Client: The target is an HTH domain-containing protein from Chloroflexota, or possibly one domain of it: MFGNKQRKQERLQEIAEVLQQHEAISQAALARQLQMNRATLHKDLADLEKAGILLAEDDAGRLSLFSWRRRR

The starting antibody Fv, numbered sequentially along each chain, is: VH: EVKLQESGGGLVQPGGSMKLSCVASGFDFGDYVMSWVRQSPEKGLEWVAEIFVQFLNYATHYAESVKGKFIISRDDSKSRLYLQMNSLRAEDTGIYYCVLLTADKGWNFYWGQGTSVTVSS VL: DIQLTQSPAFMAASPGEKVTITCSVSSSVRTKFFHWYQQKSETSPKPWIYGASNLASGVPVRFSGSGSGTSYSLTISSMEAEDAATYYCQQIYDGLWTFGGGTKLEIK

Co-folded model of the target and the binder:
């Protein structure tokens, strides 16, 4: 139980880190880079937004981390 | 069922300090980004600060008008959000709200009742 | 940076009148990041319309929201006394929350 929550949090952190490294990335490419099941990634992305960690999506459906502070 | 209650406001002299607190219940506090928003007659509603969750190292972001003066923090074990306000000026006068944003089945914004801060000589 | 300009700043409407309040945004934003609040005196702002057009829980169906890009509106199809309040628009752009100056709506 505790270990499952910790593993999910580690996935969420990993997802956020990859999103920070890309200007934009498709959900399919993100799943491949993270070696994740697409259904799991889709749910994890929803959990990020649920928590207030916002995502942007361009016209091609590519994701980016919607963040004012990402530009240094 | 989400409840947010702010406290710690009051009267403070210019240059003084004050720490606001917000007690949260009805949700798993540690899983959510938390924010402060203030309201004054002169400037209206202004976002002040946000603090992220533990797995993002409690990252914080501030409005330019308060950067370097205010410090947002949280204690997840107590379900409390804090705002340390330093070097206060008259322009910091207003009602300070603790705010929860969730994007679960649409966008939900939960606001506390607010705590009043007056910076006056 | 981002500016939200609400119009009108004040208005009054008789019961049954159609009311339209507008919000112009200096930079285009996706509708999912645009919201409206209702605030009555001595209370906190209440979520009213989210994502430009979705009514928050408990909001009467006489309210609607529309718009995209830089132009958004809140409409009351038939004004009621309980609708007298101040309405604020808001957007979240690049993580930054920005609010309009408000529209104070009174009943005649």
């Amino acid at each position: 139980m505790f270990g499952n929550k910790q593993r999910k949090q580690e996935r969420l952190q990993e997802i956020a880190e990859v999103l920070q490294q890309h200007e934009a990335i498709s959900q399919a490419a993100l799943a491949r880079q993270l070696q994740m099941n697409r259904a799991t990634l889709h749910k994890d992305l929803a959990d990020l937004e649920k928590a207030g960690i916002l995502l942007a999506e361009d016209d091609a459906g590519r994701l980016s981390l919607f963040s004012w502070r990402r530009r240094r | 069922e989400v409840k947010l209650q702010e406290s710690g406001g009051g009267l403070v002299q210019p240059g003084g300090s004050m720490k606001l607190s917000c007690v949260a219940s009805g949700f798993d506090f540690g899983d959510y980004v938390m924010s402060w928003v203030r309201q004054s007659p002169e400037k209206g509603l202004e976002w002040v600060a946000e603090i992220f969750v533990q797995f993002l190292n409690y990252a914080t972001h501030y409005a330019e008008s308060v950067k370097g003066k205010f410090i947002i923090s949280r204690d997840d074990s107590k379900s409390r959000l804090y705002l340390q306000m330093n070097s206060l000026r008259a322009e910091d006068t207003g009602i300070y709200y603790c705010v929860l944003l969730t994007a679960d089945k649409g966008w939900n914004f939960y606001w506390g009742q607010g705590t009043s801060v007056t910076v006056s000589s | 940076d981002i500016q939200l300009t609400q119009s009108p700043a004040f208005m009054a409407a008789s019961p049954g009148e159609k009311v339209t309040i507008t919000c112009s945004v200096s930079s285009s934003v996706r509708t999912k990041f645009f919201h409206w609040y209702q605030q009555k005196s001595e209370t906190s702002p209440k979520p009213w319309i989210y994502g430009a057009s979705n009514l928050a829980s408990g909001v009467p169906v006489r309210f609607s929201g529309s718009g995209s890009g830089t132009s958004y509106s809140l409409t009351i199809s038939s004004m009621e006394a309980e609708d007298a309040a101040t309405y604020y628009c808001q957007q979240i752009y690049d993580g930054l929350w920005t609010f309009g100056g408000g529209t104070k709506l009174e009943i005649k």

Consultant: All structures and binding effects here are model predictions, not experimental findings.

Client: Is the H:Phe55Val, L:Asp94Met variant a poorer binder than the starting template?

Consultant: Yes, far poorer in the prediction. H: marks the heavy chain and L: the light; unprefixed residues are the target's. H:Phe55, in CDR-H2, rests against Gln9, Leu12, Gln13, Leu48 and Ile53, while L:Asp94, in CDR-L3, grazes Phe66 and Trp68. The variant has no reliable pose. Valine may be too small for that partly hydrophobic patch, though either substitution could be responsible.

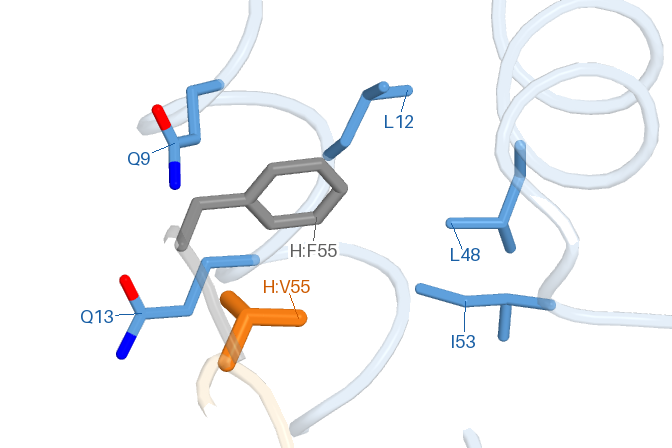
H:Phe55Val beside Gln9, Leu12, Gln13, Leu48 and Ile53, with the old side chain gray, the new orange and the target blue. These views use one predicted model apiece and draw its polar contacts as dashes; the text counts only contacts that most of the models share.

Client: Suppose H:Asp104Glu and L:Leu96Tyr are introduced. What happens to binding?

Consultant: Probably little change, by the model. Glutamate preserves this CDR-H3 position's packing and salt bridge with Lys50, so either acid seems to reach. L:Tyr96 only brushes Arg71, and L:Arg30 stops packing against Asp58. The template stays.

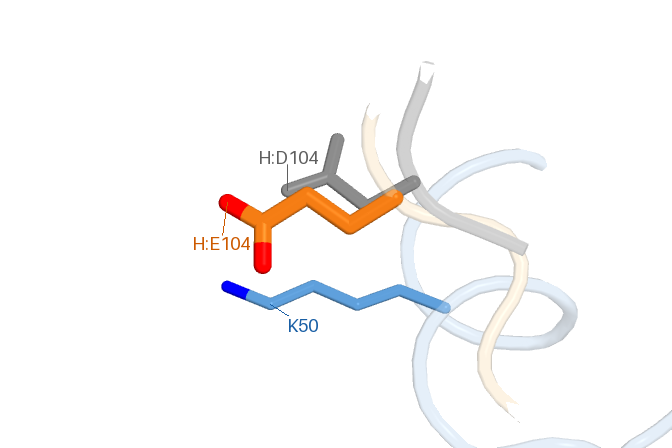
H:Asp104Glu beside Lys50.

Client: What's the verdict on H:Phe52Met with H:Leu56Phe?

Consultant: Very unfavourable, with much weaker predicted binding. Both original CDR-H2 side chains lie against Ile53, and the variant cannot be placed with confidence. Since the replacements are also hydrophobic, shape probably matters here.

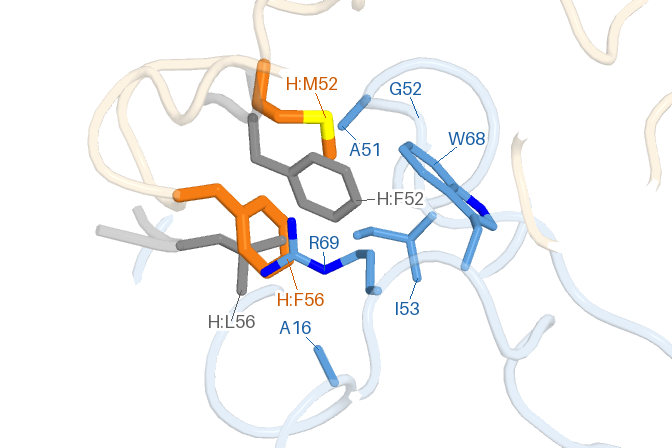
H:Phe52Met and H:Leu56Phe near Ile53 and Trp68.

Client: Up, down or flat: how do H:Phe109Ile and L:Lys32Arg affect binding?

Consultant: Flat, as computed, so neither is kept. Neither residue at H:109 makes lasting target contact. In CDR-L1, arginine retains lysine's salt bridge to Glu49 but loses its hydrogen bond to the Leu55 backbone. Elsewhere, H:Asp31 gains one to Gln9.

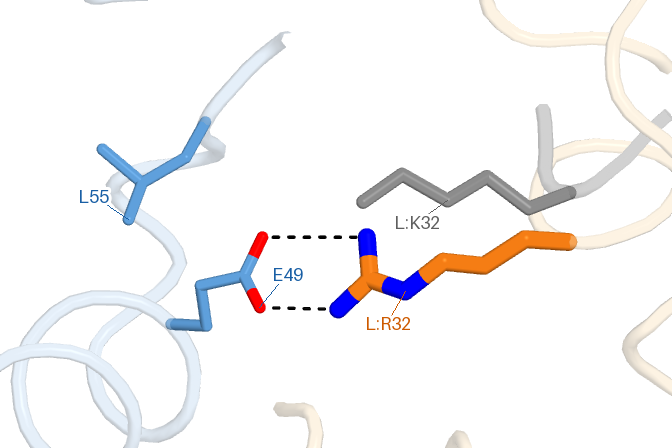
L:Lys32Arg beside Glu49 and Leu55.

Client: Does H:Leu56Gln with H:Leu101Phe make a poorer binder?

Consultant: Yes, a poorer one is predicted, with no dependable pose. H:Leu101, in CDR-H3, only skims Lys50 and Gly52, whereas H:Leu56 covers Ile53. Polar glutamine plausibly suits that hydrophobic neighbour less, but the two effects cannot be separated.

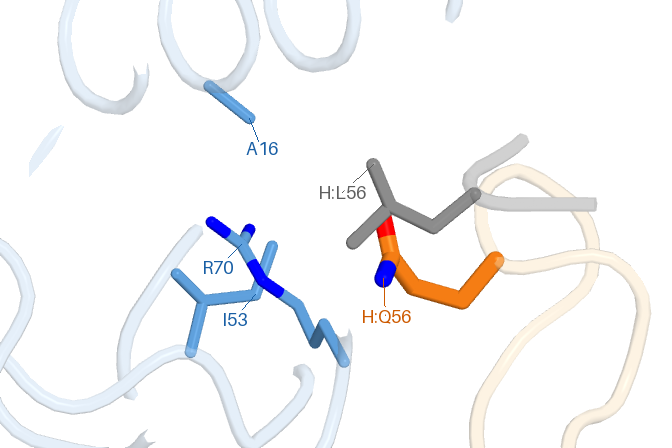
H:Leu56Gln near Ala16, Ile53 and Arg70.

Client: Suppose we introduce H:Asp31Glu and L:Asp94Leu?

Consultant: Predicted binding weakens sharply, and the pose becomes uncertain. H:Asp31, in CDR-H1, forms a salt bridge with Lys5, and glutamate conserves its charge. Leucine removes a charge near the target's arginine-rich tail, which may matter, although L:Asp94's slight contacts don't explain so large a drop.

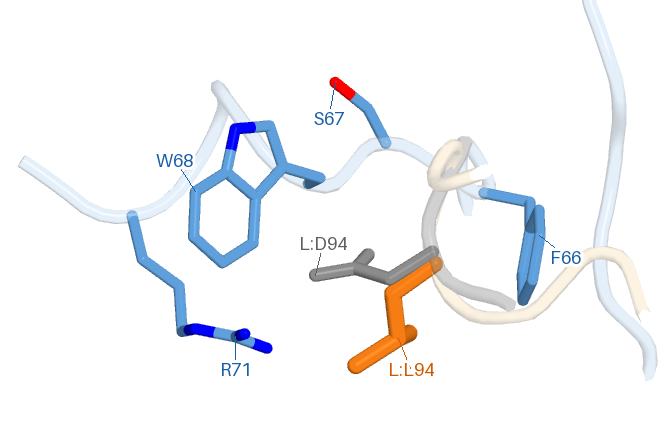
L:Asp94Leu, laid onto the template's pose, near Phe66, Trp68 and Arg71.

Client: And the verdict on H:Ala103Ser with L:Asp94Glu?

Consultant: Neutral: predicted binding is about unchanged, and the template stands. Serine in CDR-H3 trades alanine's packing on Glu49 for glancing contact with Glu49 and Lys50. L:Glu94 brushes Phe66, Arg69 and Arg70, where its retained negative charge may help. H:Phe52 picks up Ser67, while L:Lys32 loses its bond to Leu55.

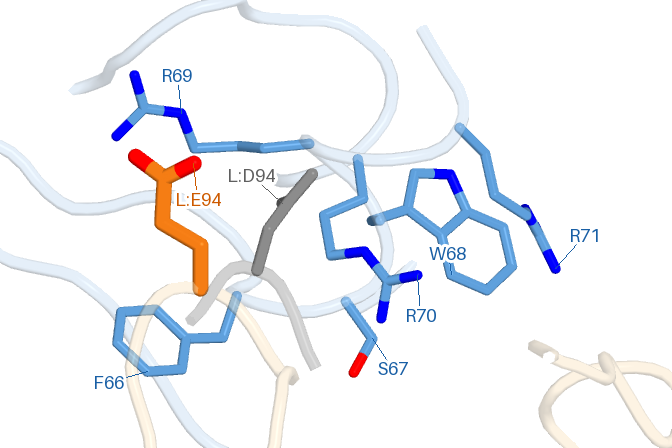
L:Asp94Glu near Phe66, Arg69 and Arg70.

Client: Up, down or flat for H:Leu101Glu and L:Tyr93His?

Consultant: Down, in the model, with no trustworthy pose. Both original contacts are light: H:Leu101 with Lys50 and Gly52, and L:Tyr93, in CDR-L3, with Phe66. Burying a charge near Gly52 and Leu54 could be costly, but that is inference.

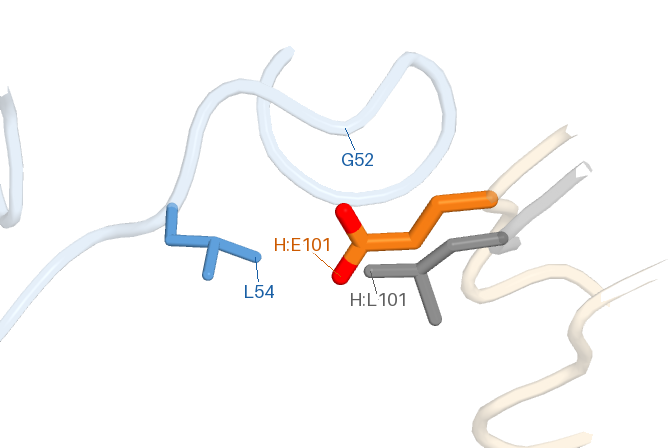
H:Leu101Glu near Gly52 and Leu54.

Client: Is the H:Glu50Tyr, L:Ile92Glu variant a poorer binder?

Consultant: Yes, it is predicted to be, and its placement is unresolved. H:Glu50 has no consistent target contact, but L:Ile92, in CDR-L3, nestles against Leu54 and Phe66. A carboxylate is a likely mismatch for those hydrophobic side chains.

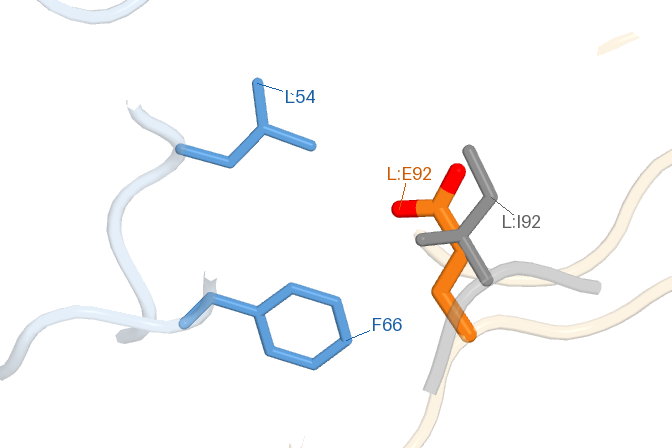
L:Ile92Glu beside Leu54 and Phe66.

Client: What if L:Ile92Ala and L:Asp94Asn are introduced?

Consultant: Modelled binding weakens and the pose shifts. Alanine, presumably too short, loses Leu54 and Phe66, while L:Asn94 just grazes Ala56, Trp68 and Arg69. CDR-L1 loosens too: L:Arg30 loses its packing on Asp58, L:Lys32 its bond to Leu55, and L:Phe33 its contact with Phe66.

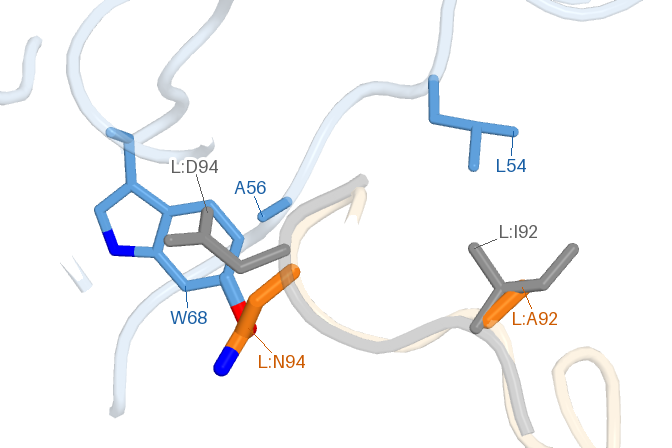
L:Asp94Asn and L:Ile92Ala near Leu54, Ala56 and Trp68, with the old binder laid onto the new pose.

Client: What's the verdict on H:Asp31Phe with H:Trp107Gln?

Consultant: Neutral in the prediction, so neither carries forward. Phenylalanine exchanges the Lys5 salt bridge for packing against Leu12, Asp47 and Ala51. In CDR-H3, glutamine scarcely reaches Leu54, which tryptophan covers. L:Asp94 also gains contact with Arg70, so gains and losses may cancel.

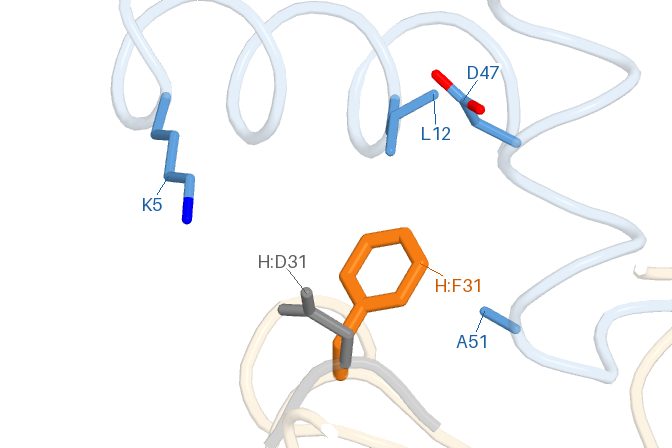
H:Asp31Phe among Lys5, Leu12, Asp47 and Ala51.

Client: Up, down or flat for H:Asp31Asn and L:Asp94Gln?

Consultant: Down, as modelled. H:Asn31 gives up the salt bridge and merely skims Ala51 and Gly52, while L:Gln94 has no lasting contact. H:Leu56 gains Ala16, but H:Tyr32 loses Lys50, H:Phe52 loses Ile53 and H:Phe55 loses Gln9. Both charges seem to go without adequate compensation.

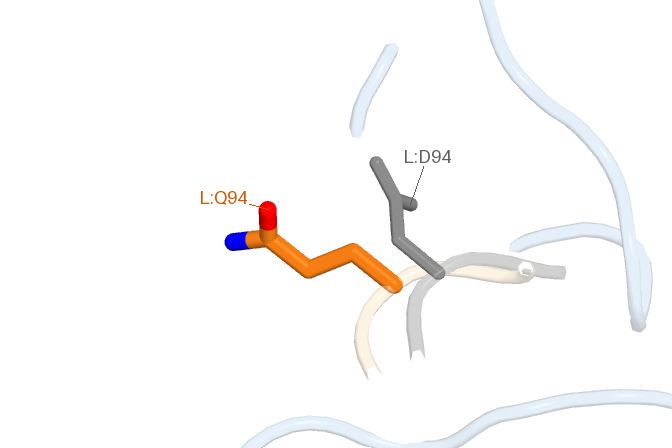
L:Asp94Gln, with the old binder laid onto the new pose and no target residue close enough to draw.

Client: Do H:Phe52Ala and L:Arg30Pro make a poorer binder?

Consultant: Yes, by prediction. H:Ala52 touches Trp68 instead of Ile53. L:Arg30, in CDR-L1, packs against Glu57 and Asp58 and hydrogen-bonds to their backbone; proline, which has no hydrogen-bond donor, keeps none of that. L:Tyr93 settles onto Phe66, but H:Asp31's salt bridge disappears.

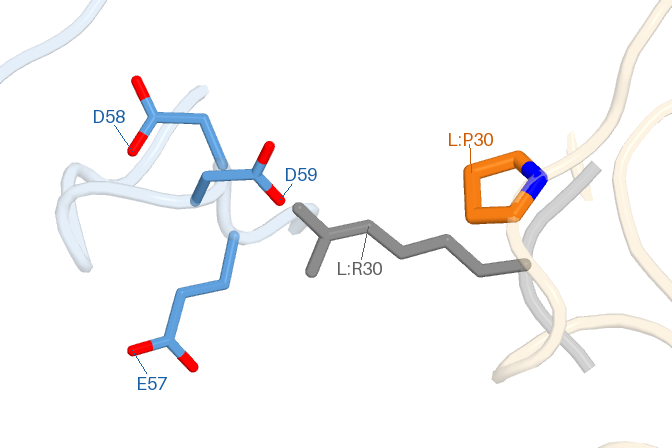
L:Arg30Pro near Glu57, Asp58 and Asp59.

Client: Suppose H:Phe55Asp and L:Ile92Val go in?

Consultant: Computed binding weakens greatly, leaving no credible pose. Aspartate replaces the ring lying against Leu12, Leu48 and Ile53 with a small charged group, and valine shortens the side chain facing Leu54 and Phe66. Both plausibly erode hydrophobic packing.

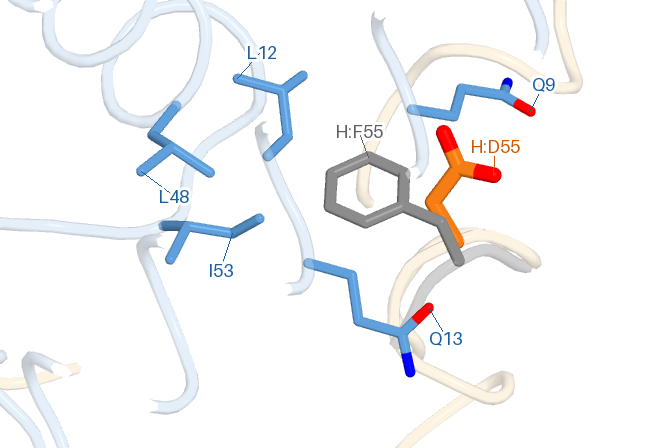
H:Phe55Asp, laid onto the template's pose, beside Gln9, Leu12, Gln13, Leu48 and Ile53.

Client: Your verdict on H:Leu101Tyr with H:Ala103Val?

Consultant: Favourable: predicted binding improves, and this becomes the template. Where leucine only skims the surface, H:Tyr101 packs against Gly52 and Leu54 and hydrogen-bonds to the Gly52 backbone. H:Val103 keeps the Glu49 packing and adds backbone-to-backbone hydrogen bonds with Glu49 and Lys50. Glycine leaves its backbone accessible, which probably suits a ring bearing a hydroxyl, though the substitutions share the credit.

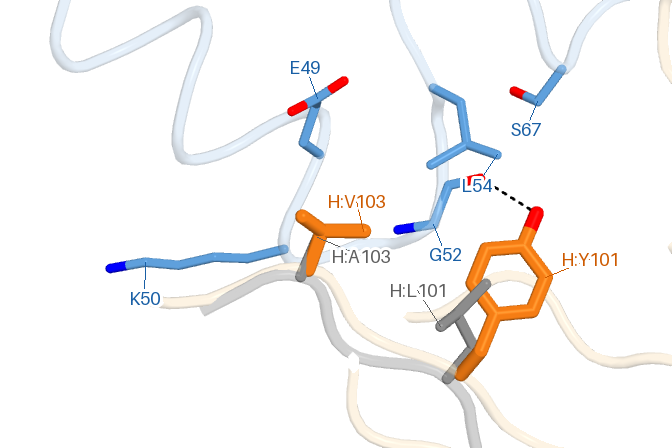
H:Leu101Tyr and H:Ala103Val beside Glu49, Lys50, Gly52 and Leu54.

Client: Up, down or flat for H:Val103Lys and H:Asp104Ser?

Consultant: Down, in the prediction, so the template holds. Lysine keeps the Glu49 contacts without forming a salt bridge, and loses the backbone bond to Lys50. Serine forfeits both packing and charge pairing with Lys50. H:Thr102 gains a bond to that residue's backbone, apparently not enough, and H:Tyr101 stops packing against Gly52.

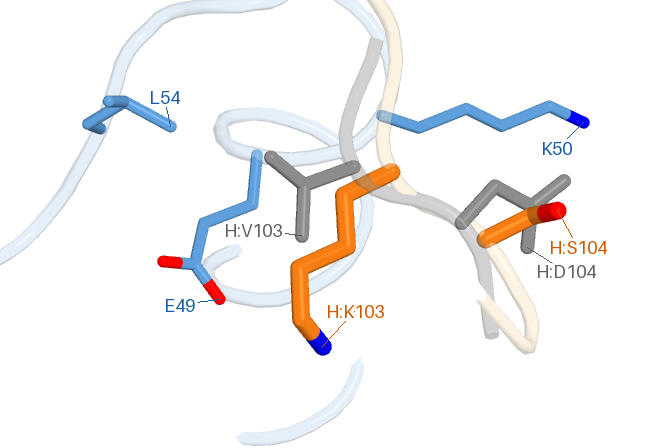
H:Val103Lys and H:Asp104Ser near Glu49, Lys50 and Leu54.

Client: Is the H:Tyr32His, L:Arg30Glu variant a poorer binder?

Consultant: No, it is a better predicted binder and becomes the template. In CDR-H1, histidine swaps tyrosine's packing on Lys50 and Ala51 for a hydrogen bond to the Lys50 backbone. L:Arg30's salt bridge with Asp59 in the outgoing template gives way to faint glutamate contacts with Ala56 and Glu57, and L:Lys32 loses its Glu49 bridge. The new hydrogen bond may help, but these contacts don't fully explain the gain.

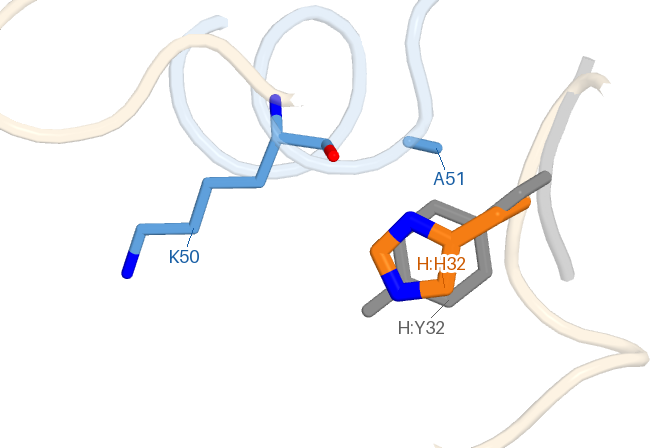
H:Tyr32His beside Lys50 and Ala51.

Client: Suppose L:Tyr93Phe and L:Leu96Arg are introduced. What happens?

Consultant: Predicted binding improves, and both are kept. Phenylalanine brushes Phe66 just as tyrosine does, while arginine loses leucine's slight contact with Arg71. The contacts offer no explanation.

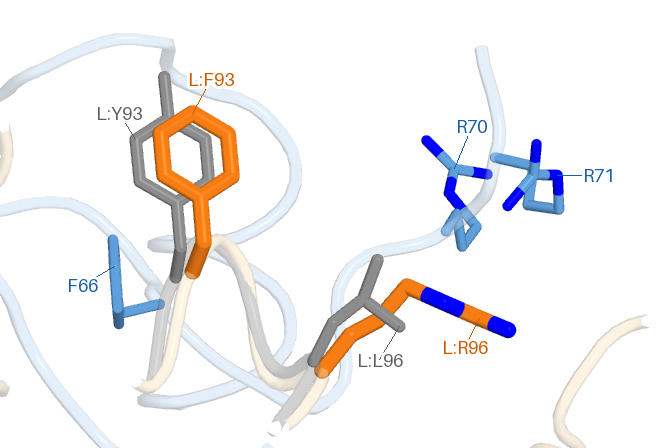
L:Tyr93Phe and L:Leu96Arg near Phe66, Arg70 and Arg71.

Client: Which design is best overall?

Consultant: The one from that step, predicted to bind far better than the start, with a confidently modelled interface. It carries H:Tyr32His, H:Leu101Tyr, H:Ala103Val, L:Arg30Glu, L:Tyr93Phe and L:Leu96Arg: VH: EVKLQESGGGLVQPGGSMKLSCVASGFDFGDHVMSWVRQSPEKGLEWVAEIFVQFLNYATHYAESVKGKFIISRDDSKSRLYLQMNSLRAEDTGIYYCVLYTVDKGWNFYWGQGTSVTVSS VL: DIQLTQSPAFMAASPGEKVTITCSVSSSVETKFFHWYQQKSETSPKPWIYGASNLASGVPVRFSGSGSGTSYSLTISSMEAEDAATYYCQQIFDGRWTFGGGTKLEIK

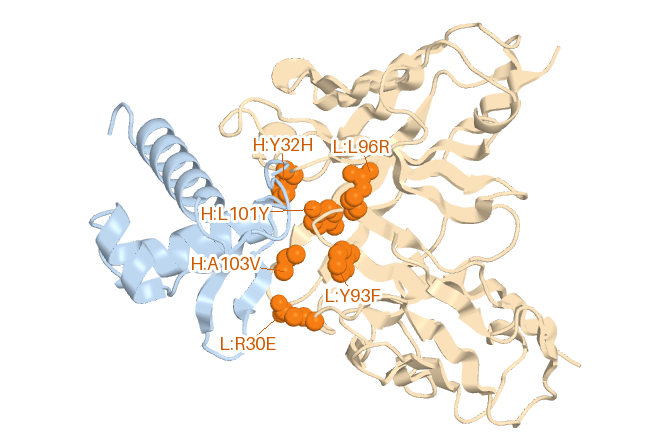
The final complex, with the target pale blue, the binder pale orange and side chains that differ from the start as orange spheres.

Client: So what does this target want from a binder?

Consultant: The predictions favour hydrophobic cover over two patches. H:Phe55 lies against Gln9, Leu12, Gln13 and Leu48, with H:Phe52 and H:Leu56 alongside on Ile53 and Trp68. H:Tyr101, H:Trp107, L:Phe33 and L:Ile92 surround Leu54, with L:Phe33 also reaching Phe66.

They also favour hydrogen bonds to the target's backbone: H:His32 to Lys50, H:Val33 to Ala51, H:Tyr101 to Gly52, L:Lys32 to Leu55, L:Glu30 to Glu57 and L:Gly95 to Phe66. Valine suits H:103, against Glu49. Several salt bridges prove dispensable, yet an acid appears preferable at H:104, beside Lys50, and at L:94, near the basic tail.

The models argue against smaller or polar residues at H:Phe55 and L:Ile92, reshaping H:Phe52 and H:Leu56, a charge at H:101, and neutralising L:Asp94. Because every step pairs two substitutions, each single-position preference remains an inference.